The starting design is a 93-residue minibinder set against putative gem-associated protein 7 from Aspidochirotida, possibly a single domain of that protein. Every structure and outcome here is a computed prediction, and none has been tested by experiment.

Target sequence: MNPNVNNTDQEDRAFLRRRFLQCLVAQRNEAAVFRMHNGLVVNAKFGTMDIDFLRIHVSALETPMGIVPEAIIRTRDIISFAFPSTP

Starting binder sequence: SIEEALKKVKPNTILIVILKEPDKNGGLDIPELMVVVPVPANKKQSKEQKKEAKKEAKQAIKIYTRKLPKVSEEDKKLLKALIKFLKSILKSS

The binder's first strand lies along a target strand, with Ile14, Ile16 and Ile18 making backbone hydrogen bonds to the target's Phe83, Phe81 and Ile79. Its second strand brings Met34 and Val36 against the target helix that bears Arg19, Phe20 and Cys23, and the loop between the strands reaches the target's Phe53. The binder's second helix covers the target's Phe15 and Leu16, flanked by salt bridges.

What does G26L do in the binder's loop? It is predicted to be tolerated, with no real gain, so the starting design stays. Neither glycine nor leucine has a lasting contact with the target, although the pose shifts and the binder's Pro22 leaves the target's Leu54 and Thr75.

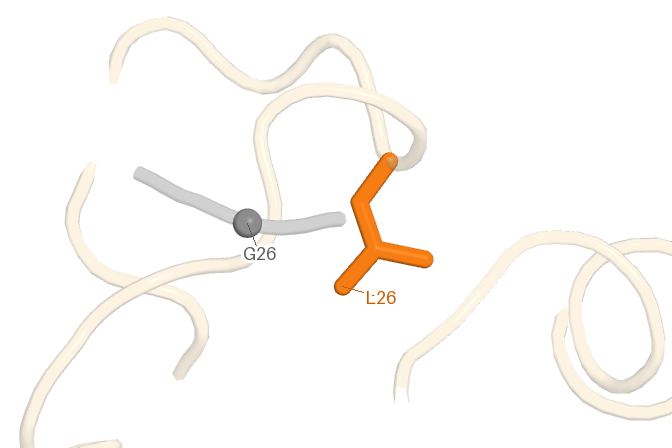
G26L, with no target residue near enough to draw; close-ups show old side chains in gray, new ones in orange and target residues in blue. Dashes in these pictures mark polar contacts in a single prediction; the discussion ignores those that don't recur across predictions.

How do A5E, I18L, I30F and E56D fare together? The set is predicted to be advantageous and becomes the best design so far. Glu5 forms a salt bridge with the target's Arg35, which alanine only brushed. Phe30 keeps the contact with the target's Phe53 and extends to its Arg17 and Phe20. Against this, Leu18 gives up isoleucine's packing and backbone hydrogen bond, and Asp56 still touches the target's Phe15 but loses the bridge to Arg18. The gains may outweigh the losses, but no single edit can be credited.

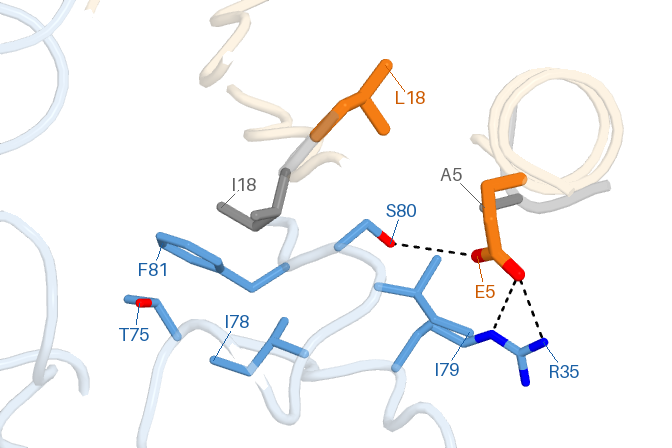
I18L and A5E, with the target's Arg35, Thr75 and Ile78 to Phe81.

What comes of L18D, D29L, E32K and P38V? They are predicted to be severely damaging, and the binder can no longer be placed with confidence. Its Asp29 and Glu32 both paired with the target's Arg13, and Pro38 rested on the target's Arg19. Removing both acids while adding a lysine plausibly turns attraction into repulsion, though any of the edits could contribute.

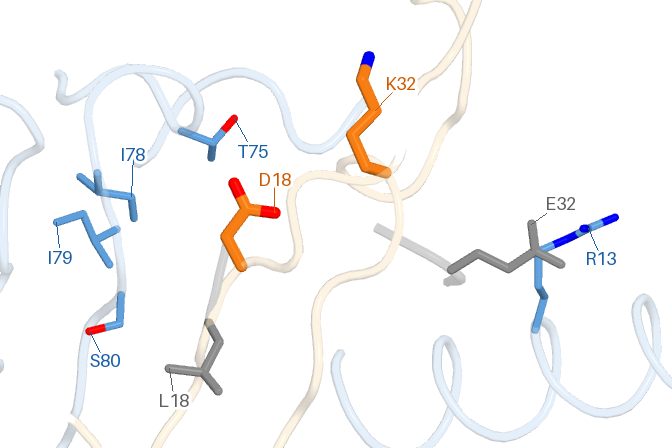
L18D and E32K, with the target's Arg13, Thr75 and Ile78 to Ser80.

And E32K combined with Q59L and R66I? The prediction is that this set is damaging, with no reliable pose. It removes the salt bridges from the binder's Glu32 to the target's Arg13 and from its Arg66 to the target's Asp12, and replaces the glutamine lying on the target's Phe15. Lost charge pairing is a possible cause.

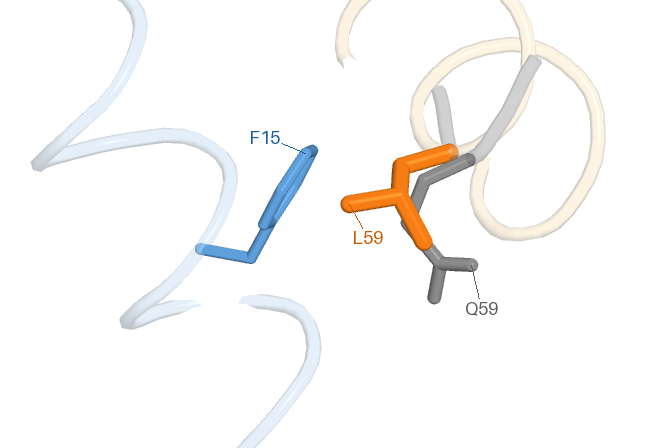
Q59L laid onto the earlier pose, beside the target's Phe15.

How does the design respond to K8R, I14V, F30Y and V37P? They are predicted to be tolerated, and the best design so far is unchanged. Val14 keeps the backbone hydrogen bond to the target's Phe83, which does not need a particular side chain. Tyr30 makes only glancing contacts where phenylalanine packed, Arg8 approaches the target's like-charged Arg35, and Pro37 loses a faint touch on its Arg19. New packing by the binder's Pro31 and Glu32 may compensate.

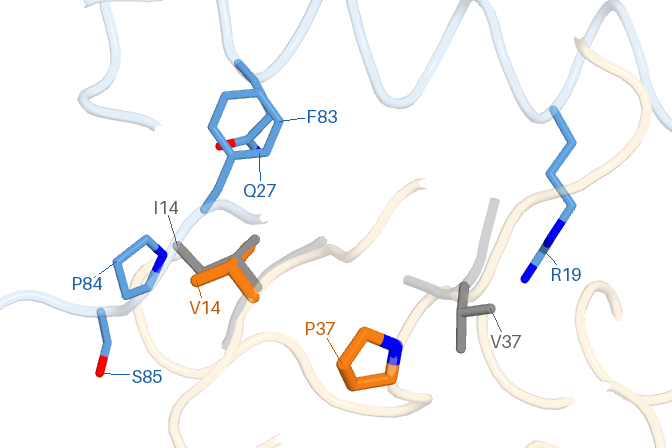
I14V and V37P, with the target's Arg19, Gln27 and Phe83 to Ser85.

What happens with N12L, V36W and K70H? This combination is predicted to be damaging. The binder's Val36 sat against the target's Phe20, whereas tryptophan finds no stable contact, perhaps because it is too bulky for the space. Position 12 only skims the target's Ser85 before and after, and position 70 stays clear of the target.

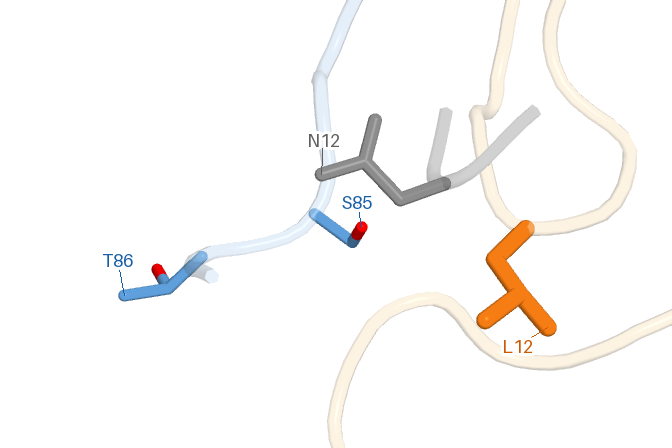
N12L, with the target's Ser85 and Thr86.

Where do K8D, V36F, A60Y and L86D lead? They are predicted to be damaging and leave the pose uncertain. Large rings replace the binder's Val36, on the target's Phe20, and its Ala60, close to the target's Phe15 and Arg19, so crowding is plausible. Lys8 and Leu86 had no regular target contact, but an aspartate at 86 could unsettle the binder's own fold.

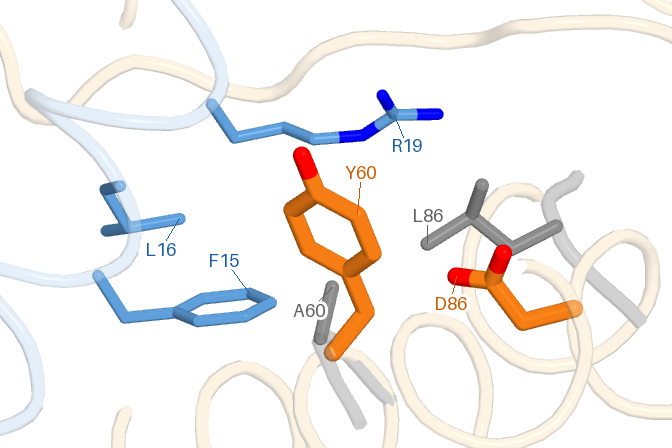
A60Y and L86D, with the target's Phe15, Leu16 and Arg19.

What about E5D, N12Q and I63L? Conservative as they look, they are predicted to be very damaging, and no dependable pose emerges. The binder's Glu5 reached the target's Arg35, Asn12 grazed its Ser85, and Ile63 nestled among its Asp12, Phe15 and Leu16. Leucine's different branching might fit that patch poorly, but the trial cannot separate the edits.

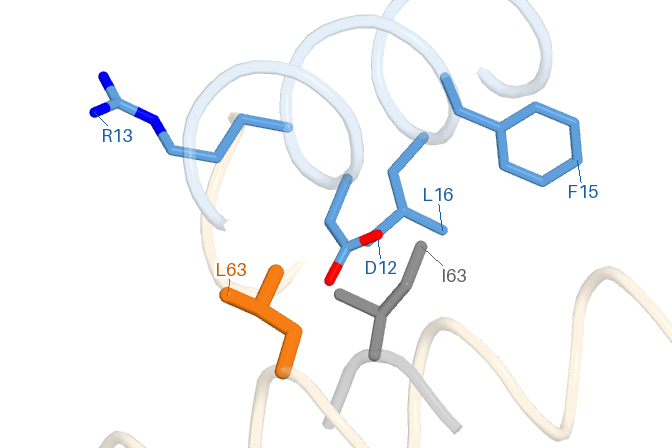
I63L, with the target's Asp12, Arg13, Phe15 and Leu16.

What does P38I do alone? It is predicted to be damaging. The binder's proline lay against the target's Arg19, while isoleucine touches its Cys23 instead. That exchange does not by itself explain the decline.

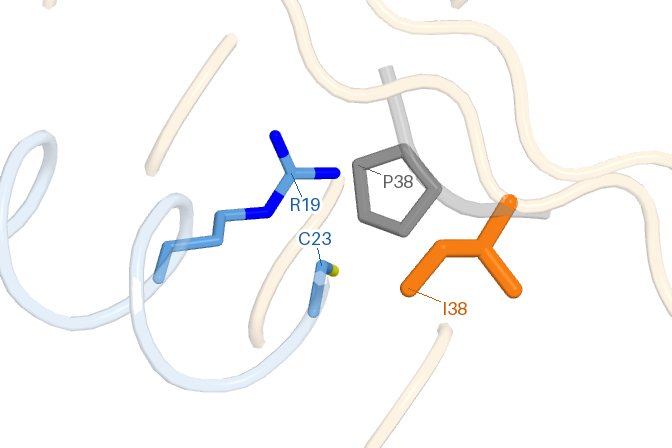
P38I, with the target's Arg19 and Cys23.

How do E5K, T13S, P38E and K67R turn out? The group is predicted to be tolerated, but is not carried forward. Lys5 trades a salt bridge for a like-charge approach to the target's Arg35, and Arg67 comes near the target's Arg13, which loses its bridge to the binder's Asp29. Ser13 and Glu38 touch the target only lightly. These contacts look less favorable, so the even result suggests that neither bridge is essential.

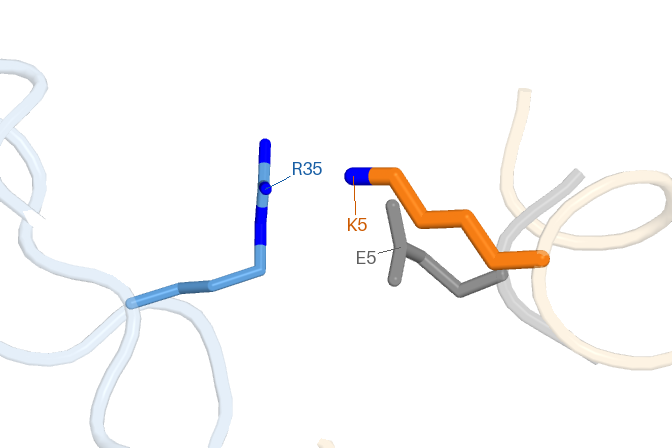
E5K beside the target's Arg35, with the old binder laid onto the new pose.

What follows from I14V, F30R and E32N? Together they are predicted to be strongly advantageous, giving a new best design so far. The pose shifts. Arg30 leaves phenylalanine's contacts, donates a hydrogen bond to the backbone of the target's Asp52 and lies along its Leu54, a role suited to a long side chain with a polar tip. Val14 keeps its backbone bond and now packs against the target's Cys23 and Phe83. Asn32 has no lasting contact, and the bridges to the target's Arg13 disappear, while the binder's Asp56 gains one to Arg19. The new loop anchor may matter, though it is not tested alone.

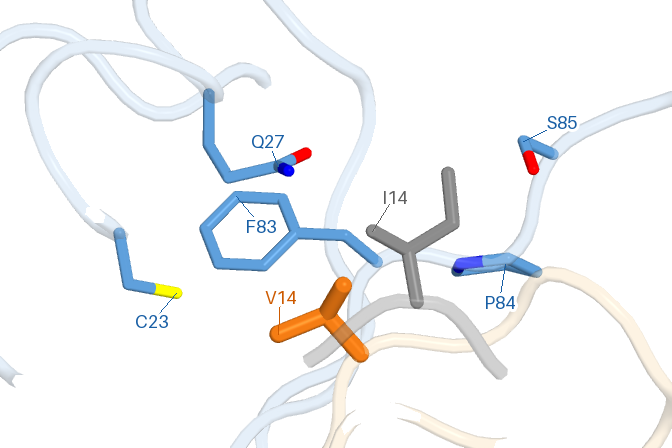
I14V, with the target's Cys23, Gln27 and Phe83 to Ser85.

What is the effect of K20R, G26L and R30F? A heavily damaging one is predicted. Phe30 lies on the target's Phe53 and Leu54 but cannot supply arginine's hydrogen bond to Asp52, and the bridge from the binder's Asp56 to the target's Arg19 also goes. Arg20 picks up the target's His37, while Leu26 stays out of contact. Since G26L alone was neutral earlier, losing Arg30 is a reasonable suspect in this pose.

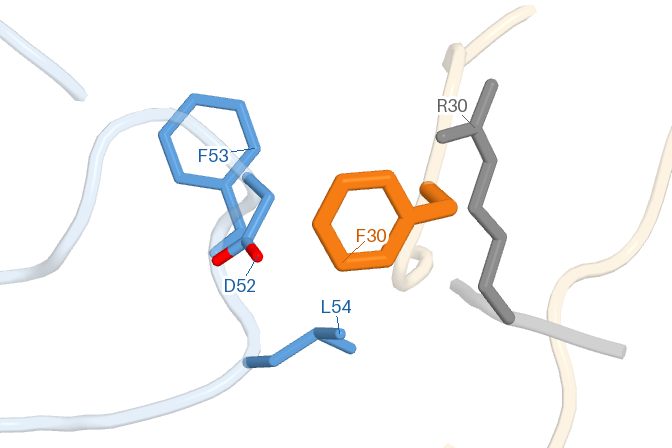
R30F, with the target's Asp52, Phe53 and Leu54 and the old binder laid onto the new pose.

What does A60D do in the binder's second helix? It is predicted to be severely damaging. Alanine packed against the target's Arg19, and aspartate forms a salt bridge with it. However, the binder loses the hydrogen bond from its Val36 backbone to that arginine, along with Arg30's bond to the target's Asp52 and Tyr64's contact with the target's Leu16. The position seems to need a small, uncharged side chain.

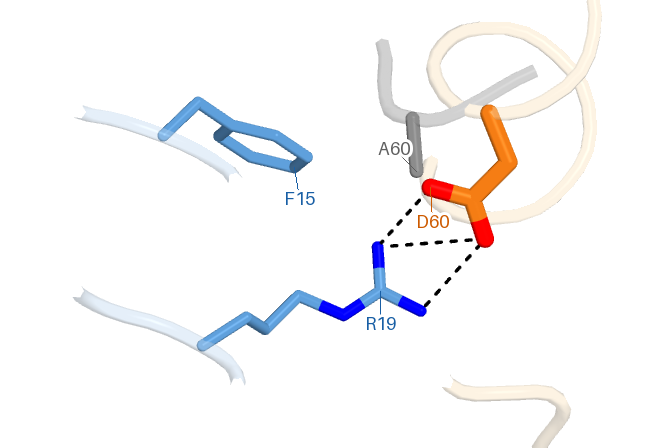
A60D, with the target's Phe15 and Arg19.

How does N12G fare? This edit is predicted to be advantageous and joins the best design so far. Asparagine brushed the target's Phe83 and Ser85 to Pro87, and glycine brushes only Phe83 and Ser85, so the contacts offer little explanation. Glycine may relieve strain or crowding at the start of the binder's strand, consistent with leucine and glutamine here appearing in damaging sets.

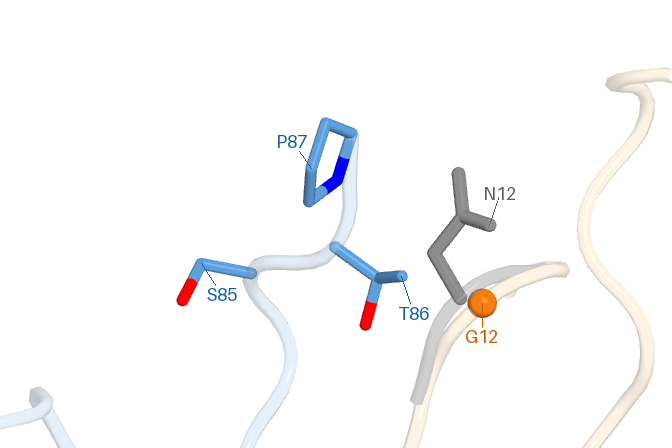
N12G, with the target's Ser85, Thr86 and Pro87.

What does V14I change? It is predicted to be tolerated without benefit, so valine stays. Both residues pack on the target's Phe83 and bond to its backbone. Isoleucine also reaches the target's Cys23, but the binder's Ile16 loses that contact. Either branched side chain appears to serve.

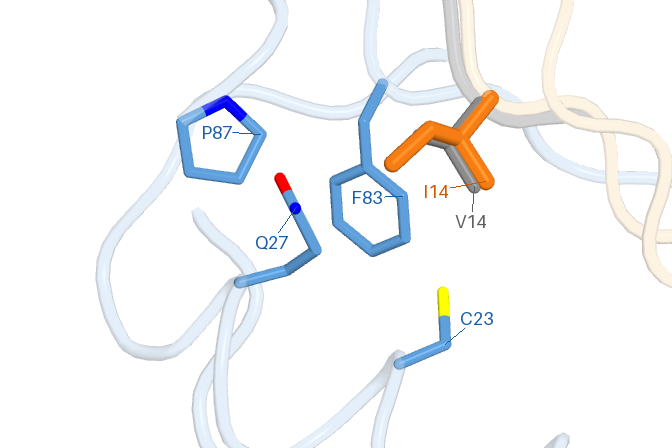
V14I, with the target's Cys23, Gln27, Phe83 and Pro87.

What happens when A60D comes with R66K and L82A? The outcome is predicted to be highly damaging. Lys66 preserves the salt bridge to the target's Asp12, and position 82 is away from the interface. Asp60 again pairs with the target's Arg19 as the binder's Val36 loses its bond to it, so A60D could account for the decline.

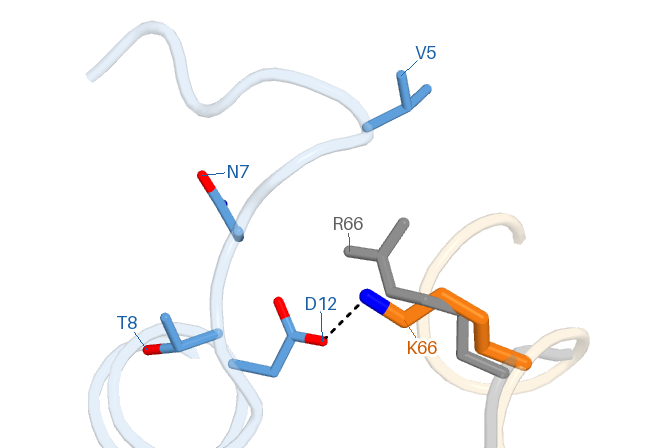
R66K, with the target's Val5, Asn7, Thr8 and Asp12.

And A60D alone, now that the binder carries Gly12? Once more it is predicted to be severely damaging. Asp60 bridges to the target's Arg19, which loses its links to the binder's Val36 and Asp56. A new salt bridge can apparently cost more than it gives when it competes for an arginine that is already engaged.

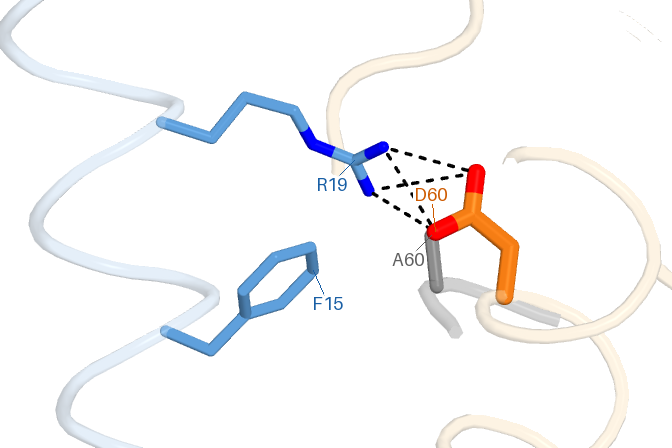
A60D in the Gly12 design, with the target's Phe15 and Arg19.

How do T13S, V14I, I16Q and R30K play out? They are predicted to be very damaging, and the pose moves. The binder's Ile16 packed among the target's Phe20, Cys23 and Phe81, whereas polar glutamine hardly meets the target and loses the backbone bond to Phe81. Lys30 keeps neither of arginine's contacts, Ser13 slips off the target's Pro84, and Ile14 touches its Phe83 without the backbone bond. Disrupted strand pairing and the lost loop anchor are both likely contributors.

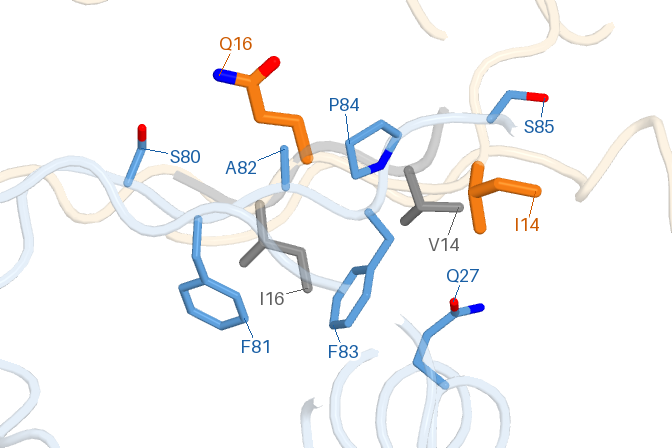
I16Q and V14I, with the target's Gln27 and Ser80 to Ser85.

The best design overall carries A5E, N12G, I14V, I18L, I30R, E32N and E56D. It is predicted to be far better than the start, with a confidently modelled interface.

Final binder sequence: SIEEELKKVKPGTVLIVLLKEPDKNGGLDRPNLMVVVPVPANKKQSKEQKKEAKKDAKQAIKIYTRKLPKVSEEDKKLLKALIKFLKSILKSS

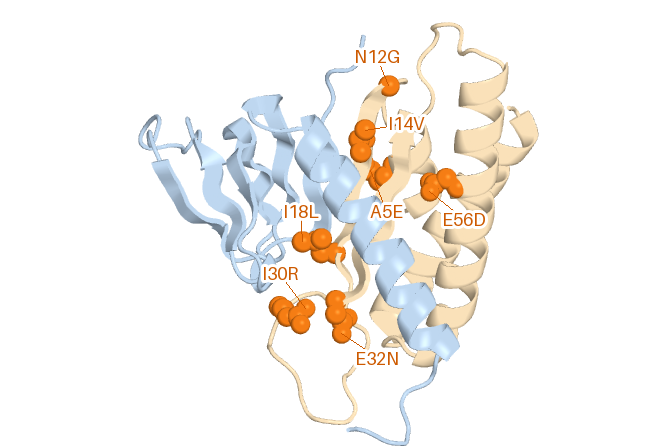
The final complex, with the target in pale blue, the binder in pale orange and side chains that differ from the start as orange spheres.

For this target, the predictions favor a binder strand that pairs with the backbone of the target's Ile79, Phe81 and Phe83. It carries hydrophobic side chains: valine or isoleucine at 14, isoleucine at 16 and leucine at 18, whose backbone bond is present in the final model. Glycine is preferred just before them at 12. In the loop, the favored design has Arg30 reaching the target's Asp52 backbone and Asp29 pairing with its Arg76.

Along the target's helix, the predictions favor the binder's Met34 and Val36 on Phe20, and its Ile63 and Tyr64 over the patch around Leu16. The binder's Arg66, Lys67 and Lys70 meet the target's acidic Asp12 and Asp9, while compact Val36 and Ala60, together with Asp56, hold the target's Arg19. The clearest edits to avoid are aspartate at 60 and isoleucine at 38. Large rings at 36 or 60, glutamine at 16, lysine at 32 and replacement of Arg30 also look unfavorable, though that evidence comes only from combined edits.